# Mutating a minibinder against Bacillus subtilis YqfT

The target was the uncharacterized protein YqfT from Bacillus subtilis.

Target sequence: MILFQRIILQRLNQATADDLLKYSKQYGISLTRSQAVEVANLLYGKNVNIFNESERMRLLKQVETITSKETAQTVNELFKQFTS

Starting binder sequence: LEEKLEELESFAAYFYRNGNSFPGEIVKEFVPIIRERAESGDASEEEEEEEEEEALEFLRELLQ

Backbone model:
């Protein structure tokens, strides 16, 4: 599954705050525009590999700091659906 | 090859109708790449079918 995963990662690497706000509404995640900007900065151009457990957990910890433990936990559960 | 690509596009349409555009956006990028690789001979049909099958499995899990 190299190509399909690569496309997912490329889209995350280019994610904007507007993209994150759109996806958060679709998945029922509470995210302000300010939080979306900060999270997008964690992803944009960083080549984060969410399919790698260590990189995913590091990202989720940063997301927790920006948002909340509950939001980060919800995002983690969502990532598990994509990465299982 | 063509049958699995059509199935992927059907999944994409389903997700769009249900308000979840992300999987459909991925499929729209995936399908043209696979078609181009198959036509150019960069990869065998077996390799492309394997990629398609794994993509379908991913989408089926997401539905759960």
């Amino acid at each position: 599954m190299i190509l399909f995963q690569r496309i997912i990662l490329q889209r995350l690497n280019q994610a904007t705050a507007d993209d994150l706000l759109k996806y958060s509404k679709q998945y029922g995640i509470s995210l302000t525009r300010s939080q979306a900007v900060e999270v997008a900065n964690l992803l944009y151009g960083k080549n984060v590999n969410i399919f790698n457990e260590s990189e995913r957990m590091r990202l989720l910890k940063q997301v927790e700091t920006i948002t909340s433990k509950e939001t980060a936990q919800t995002v983690n559960e969502l990532f598990k659906q994509f990465t299982s | 090859l063509e049958e699995k690509l059509e199935e992927l596009e059907s999944f994409a349409a389903y997700f769009y109708r249900n308000g979840n555009s992300f999987p459909g956006e991925i499929v729209k990028e995936f399908v043209p790449i696979i078609r181009e690789r198959a036509e150019s001979g960069d990869a065998s049909e077996e390799e492309e079918e394997e990629e398609e099958e794994e993509a379908l499995e991913f989408l089926r899990e997401l539905l759960q």

All structures and binding outcomes were computed predictions, not measurements.

## Step 1: N20E/F30W

N20E/F30W was expected to reduce affinity sharply relative to the starting design. The binder's loop residue Asn20 had hydrogen-bonded to target Tyr27, while Phe30, in helix 2, lay against target Leu3, Phe4 and Ile7. The mutant could not be placed reliably, perhaps because tryptophan crowded this patch or glutamate suited the loop poorly.

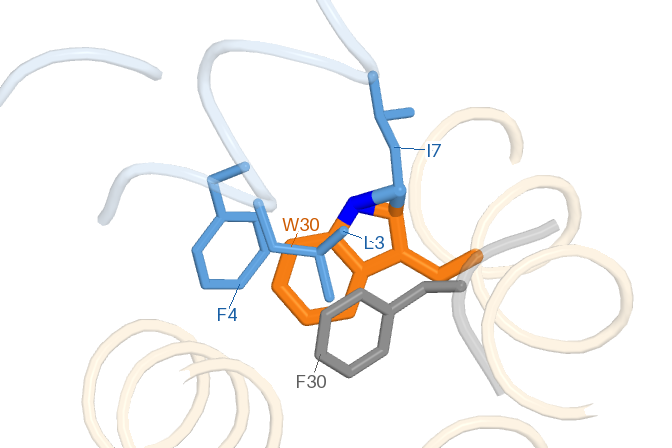
F30W, with the old side chain gray, the new one orange, and target Leu3, Phe4 and Ile7 blue. Only one of the repeated predictions is pictured each time, with dashes for its possible hydrogen bonds; some don't hold up in repeat predictions, and the text doesn't count them.

## Step 2: I33R/R37M/F58V/L59N

Predicted binding was much weaker with I33R/R37M/F58V/L59N. Binder Ile33 had covered target Leu3, and Phe58, in helix 3, had met target Phe4, Ile8 and Phe82. No dependable complex emerged; charged or smaller replacements plausibly served these hydrophobic surfaces less well.

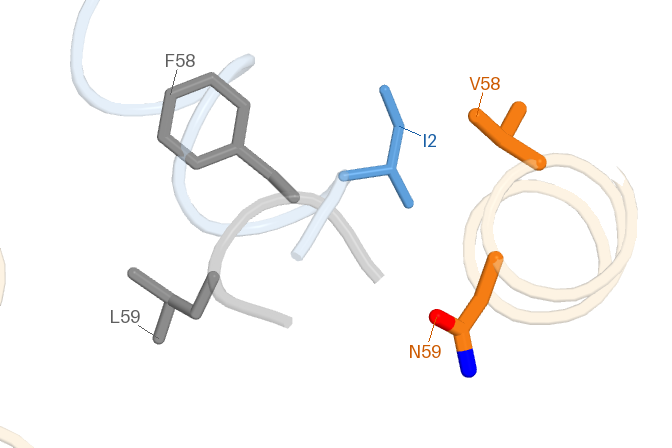
F58V/L59N near target Ile2, with the old binder overlaid on the new pose.

## Step 3: E25W/R37F

E25W/R37F was predicted to be strongly deleterious. Binder Glu25 had formed salt bridges with target Arg11 and Lys22 and a hydrogen bond with target Tyr23. Tryptophan could not supply that charge, which may explain why the binding mode became uncertain.

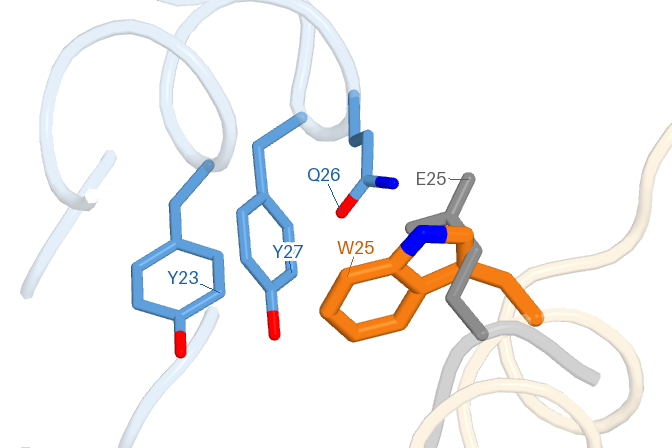
E25W near target Tyr23, Gln26 and Tyr27, with the old binder overlaid on the new pose.

## Step 4: F30L/E54Y/F58I/L62I

Predicted affinity increased with F30L/E54Y/F58I/L62I, which became the running best. Binder Glu54 had hydrogen-bonded to the backbone of target Met1; Tyr54 instead lay against target Ile2, Phe4 and Gln5 and hydrogen-bonded to the last. Its ring and hydroxyl probably suited this mixed surface, although no mutation was tested alone.

Binder Leu30 kept its predecessor's partners, Ile58 traded target Ile8 for Ser84, and Ile62 added target Gln81. Binder Ile34 and Glu61 lost their contacts.

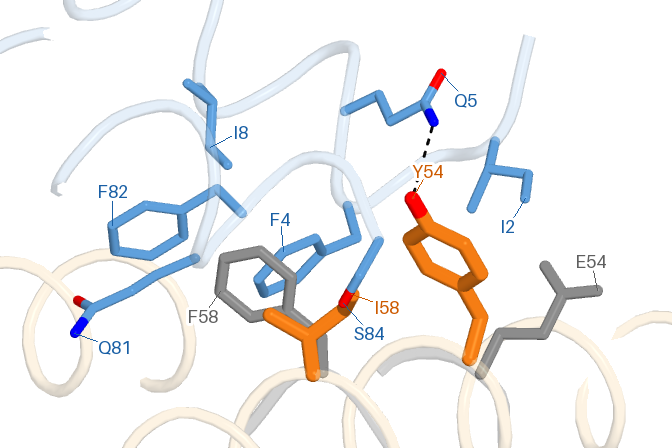
F58I/E54Y with target Ile2, Phe4, Gln5, Ile8, Phe82 and Ser84.

## Step 5: G19Y/I58L

G19Y/I58L was expected to hurt binding badly, and gave no trustworthy complex. Binder Gly19 had only grazed target Gln26, whereas Ile58 had touched target Phe4, Phe82 and Ser84. Either lost loop flexibility or altered side-chain branching could have been responsible.

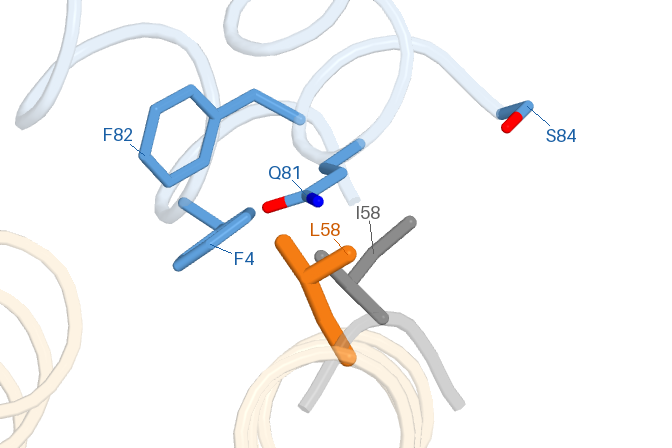
I58L with target Phe4, Gln81, Phe82 and Ser84.

## Step 6: Y54E/I58F

With Y54E/I58F, predicted affinity decreased steeply. These reversions removed binder side chains that had both contacted target Phe4, and left the pose uncertain. The original pair apparently did not suit a binder now carrying Leu30 and Ile62.

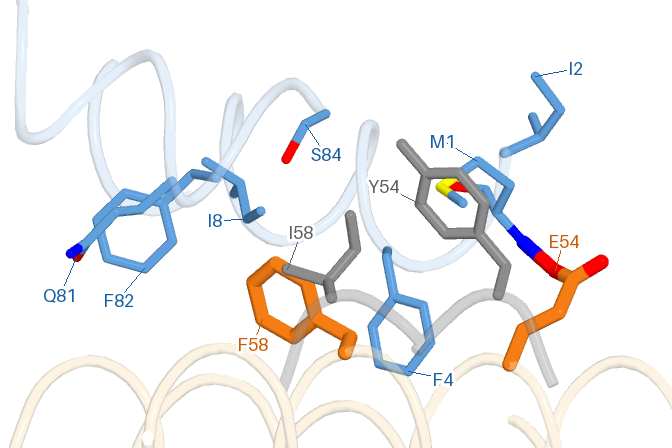
Y54E/I58F with target Met1, Ile2, Phe4, Ile8 and Phe82.

## Step 7: G19L/L30F/Y54M/I58A

G19L/L30F/Y54M/I58A made predicted binding far weaker. The binder lost the ring and hydroxyl that had engaged target Gln5, and most of the side chain contacting target Phe4 and Phe82 from position 58. Poorer packing was plausible, but no reliable model was obtained.

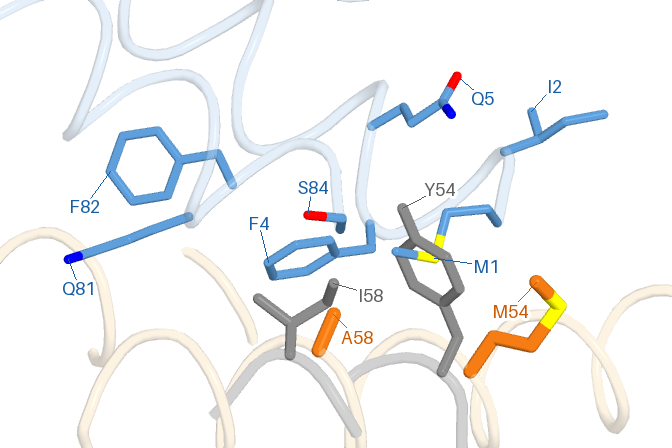
I58A/Y54M with target Ile2, Phe4, Gln5 and Phe82.

## Step 8: I26V/E51Q/E61R

I26V/E51Q/E61R was expected to enhance affinity greatly and became the running best. Binder Val26 retained target Phe4, Ile7 and Ile8 but no longer reached Arg11. Binder Gln51 kept a hydrogen bond to the target backbone at Leu3 and added one at Met1. Where binder Glu61 had lacked a stable partner, Arg61 hydrogen-bonded to the backbone of target Gln81 and Ser84.

Glutamine and arginine side chains can donate hydrogen bonds, unlike charged glutamate, which may have helped secure both ends of the target chain.

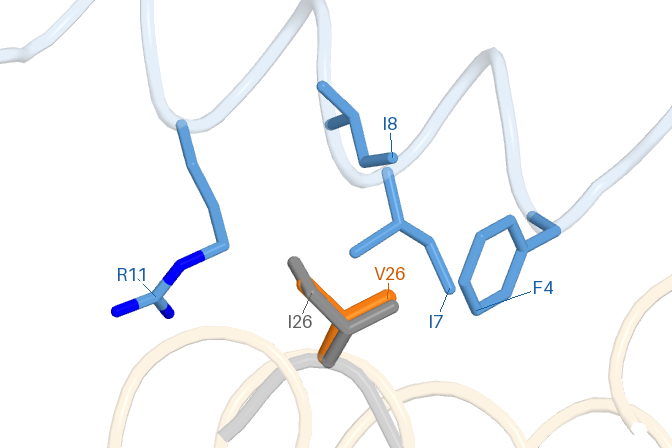
I26V with target Phe4, Ile7, Ile8 and Arg11.

## Step 9: E25D/R37M/I58V

E25D/R37M/I58V was predicted to be deleterious. The binder's shorter Asp25 kept the salt bridge to target Arg11 but lost Lys22 and Tyr23. Binder Met37 scarcely reached target Leu3, against which Arg37 had rested, while Val58 still contacted target Phe4 and Phe82.

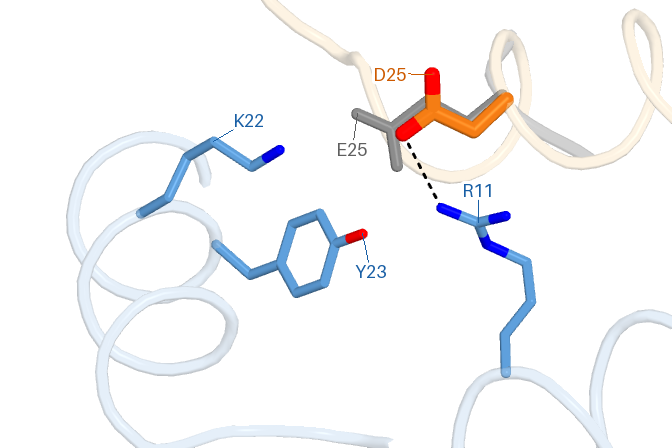
E25D with target Arg11, Lys22 and Tyr23.

## Step 10: E25D/R37M

Predicted affinity also decreased with E25D/R37M. The same contacts disappeared at binder positions 25 and 37 although Ile58 remained, so I58V was not needed for a decline.

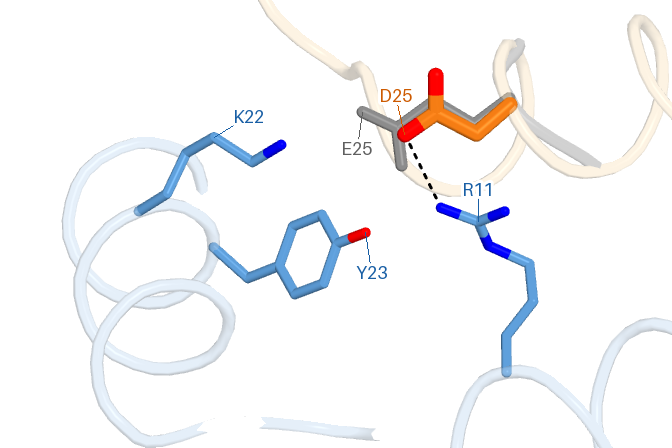
E25D beside target Arg11, Lys22 and Tyr23.

## Step 11: P23V/I33T

Predicted binding was probably weaker with P23V/I33T. In helix 2, Val23 gained contact with target Phe82, but the smaller, polar Thr33 only brushed target Leu3 and Ile7, which isoleucine had covered. Binder Glu25 also lost its hydrogen bond to target Tyr23. Such losses may have outweighed the gains.

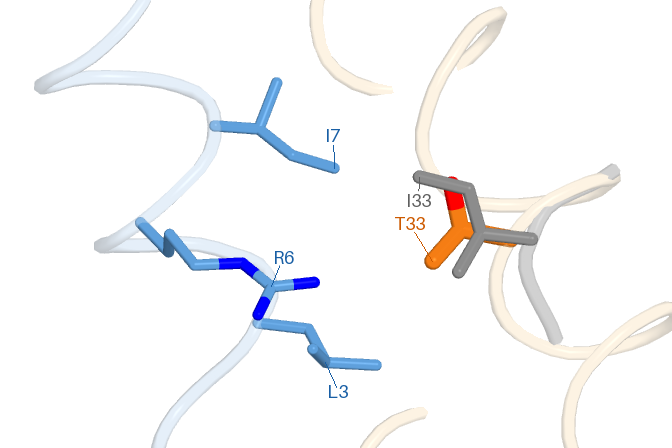
I33T with target Leu3, Arg6 and Ile7.

## Step 12: R37L/I58N/R61N

R37L/I58N/R61N was expected to reduce affinity greatly. Binder Leu37 hardly reached target Leu3, Asn58 lost target Phe82, and Asn61 replaced arginine's backbone interactions with a hydrogen bond to target Ser84. Shorter reach and a polar amide at a hydrophobic site were both plausible causes.

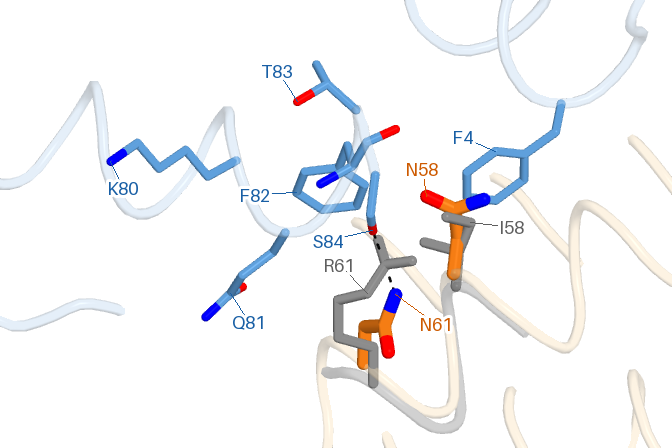
I58N/R61N with target Phe4, Gln81, Phe82 and Ser84.

## Step 13: E25D/D42E

E25D/D42E was predicted to be slightly beneficial and became the running best. Binder Asp25 again kept only target Arg11, and loop position 42 had no lasting contact before or after, so the contacts did not explain the gain. The result suggested that R37M was the likelier liability in steps 9 and 10.

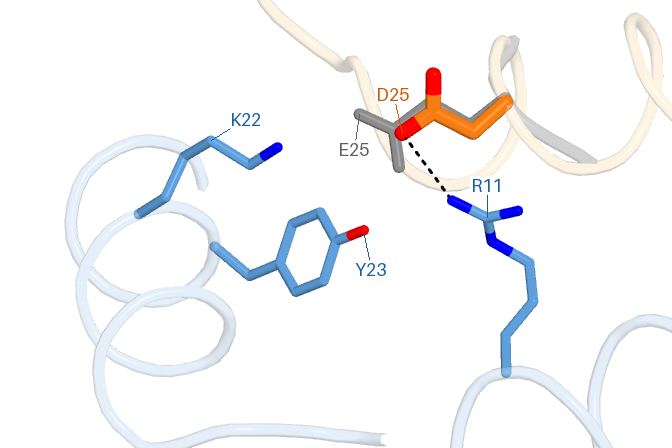
E25D near target Arg11, Lys22 and Tyr23.

## Step 14: G19N/Q51E

G19N/Q51E was expected to hurt binding. Binder Asn19, like glycine, merely skimmed target Gln26. Binder Glu51 still hydrogen-bonded to the target backbone at Leu3 but no longer at Met1, consistent with a preference for the amide.

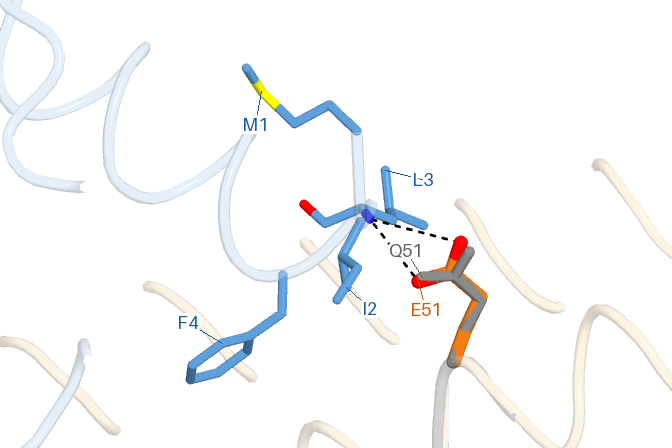
Q51E with target Met1, Ile2, Leu3 and Phe4.

## Step 15: V26W/E29L/L30V/I62W

Predicted affinity decreased markedly with V26W/E29L/L30V/I62W, and no convincing complex formed. Binder Val26 had fitted against target Phe4, Ile7 and Ile8, and Ile62 against target Phe82. Tryptophans may have overfilled these sites, while Leu29 could not preserve glutamate's salt bridge to target Arg11.

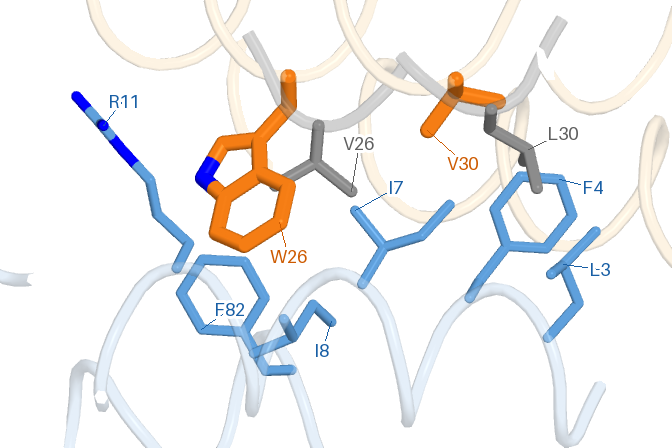
V26W/L30V with target Leu3, Phe4, Ile7 and Ile8.

## Step 16: R37M/I62L

R37M/I62L was predicted to be highly deleterious. Binder Met37 again largely withdrew from target Leu3. Binder Leu62 kept target Phe82 and added Gln81, but the binder's Arg61 lost its bond to the backbone of target Ser84. These mixed changes did not readily explain so large a decline.

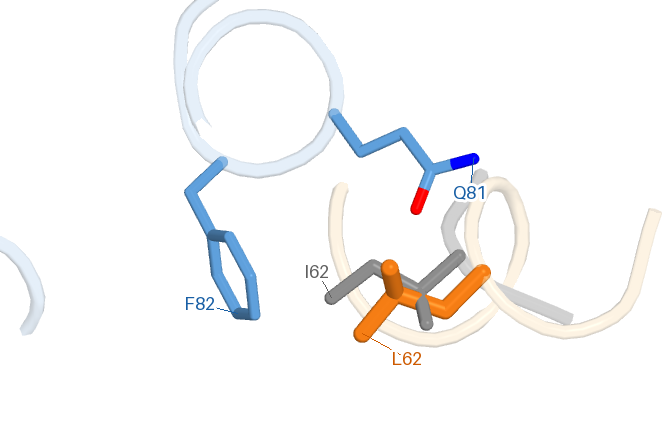
I62L with target Gln81 and Phe82.

## Step 17: K28E/L63V

Predicted binding was stronger with K28E/L63V, which became the running best. Neither binder position, 28 in helix 2 or 63 in helix 3, consistently touched the target before or after, so direct contacts offered no explanation.

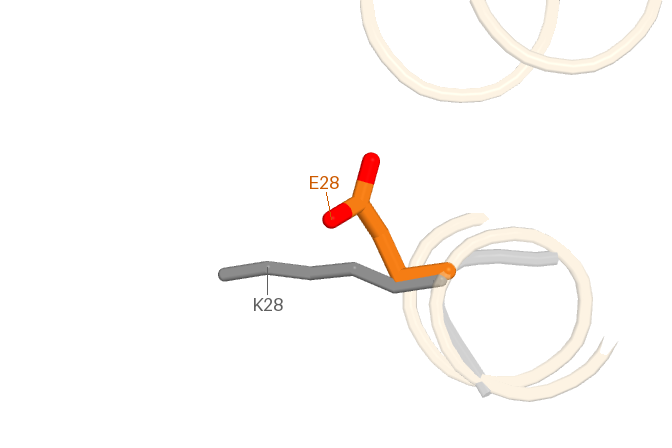
K28E, with no target residue close enough to be drawn.

## Step 18: S21T/P23V/V26S/R37M

S21T/P23V/V26S/R37M was expected to reduce affinity severely. Binder Ser21 had hydrogen-bonded to target Gln26, while Pro23, Val26 and Arg37 of the same helix had covered hydrophobic target residues. Serine probably suited target Phe4, Ile7 and Ile8 poorly, but the unreliable pose left the cause open.

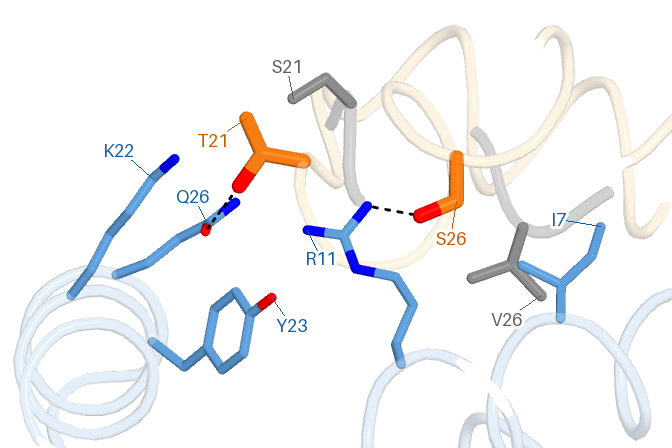
V26S/S21T near target Ile7, Arg11, Tyr23 and Gln26, with the old binder overlaid on the new pose.

## The final design and what YqfT favors

The best design came from step 17 and carried E25D/I26V/K28E/F30L/D42E/E51Q/E54Y/F58I/E61R/L62I/L63V. Its complex was modelled with confidence, and its predicted binding was far stronger than at the start.

Final binder sequence: LEEKLEELESFAAYFYRNGNSFPGDVVEELVPIIRERAESGEASEEEEEEQEEYALEILRRIVQ

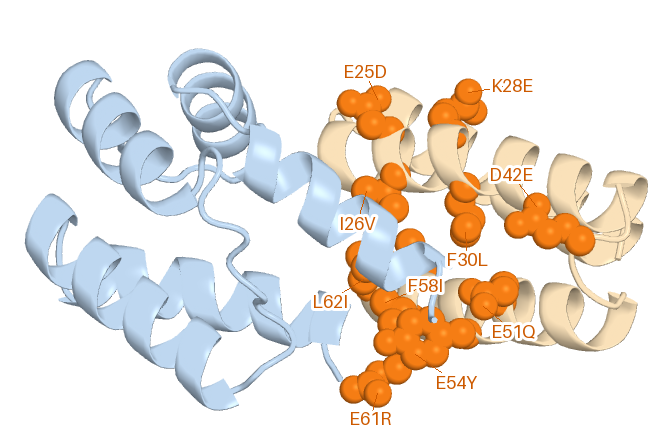
The final complex, with the target pale blue, the binder pale orange, and side chains differing from the start as orange spheres.

The predictions favored moderately sized aliphatic side chains at the center of the interface: binder Val26, Leu30 and Ile33 over the patch formed by target Leu3, Phe4, Ile7 and Ile8, and binder Ile58 and Ile62 against target Phe82. Binder Tyr54 added aromatic packing and a hydrogen bond to target Gln5.

Around this center, they favored acidic binder residues at 25 and 29 facing target Arg11, hydrogen-bond donors at 51 and 61 reaching the backbone at the target's ends, and the long Arg37 beside target Leu3. The binder's polar Asn20 and Ser21 engaged target Tyr27 and Gln26.

They disfavored designs with tryptophan at binder positions 25, 26, 30 or 62, polar residues at 26, 33 or 58, or any tested replacement of Arg37. Because mutations always came in groups, these single-position preferences remained inferences.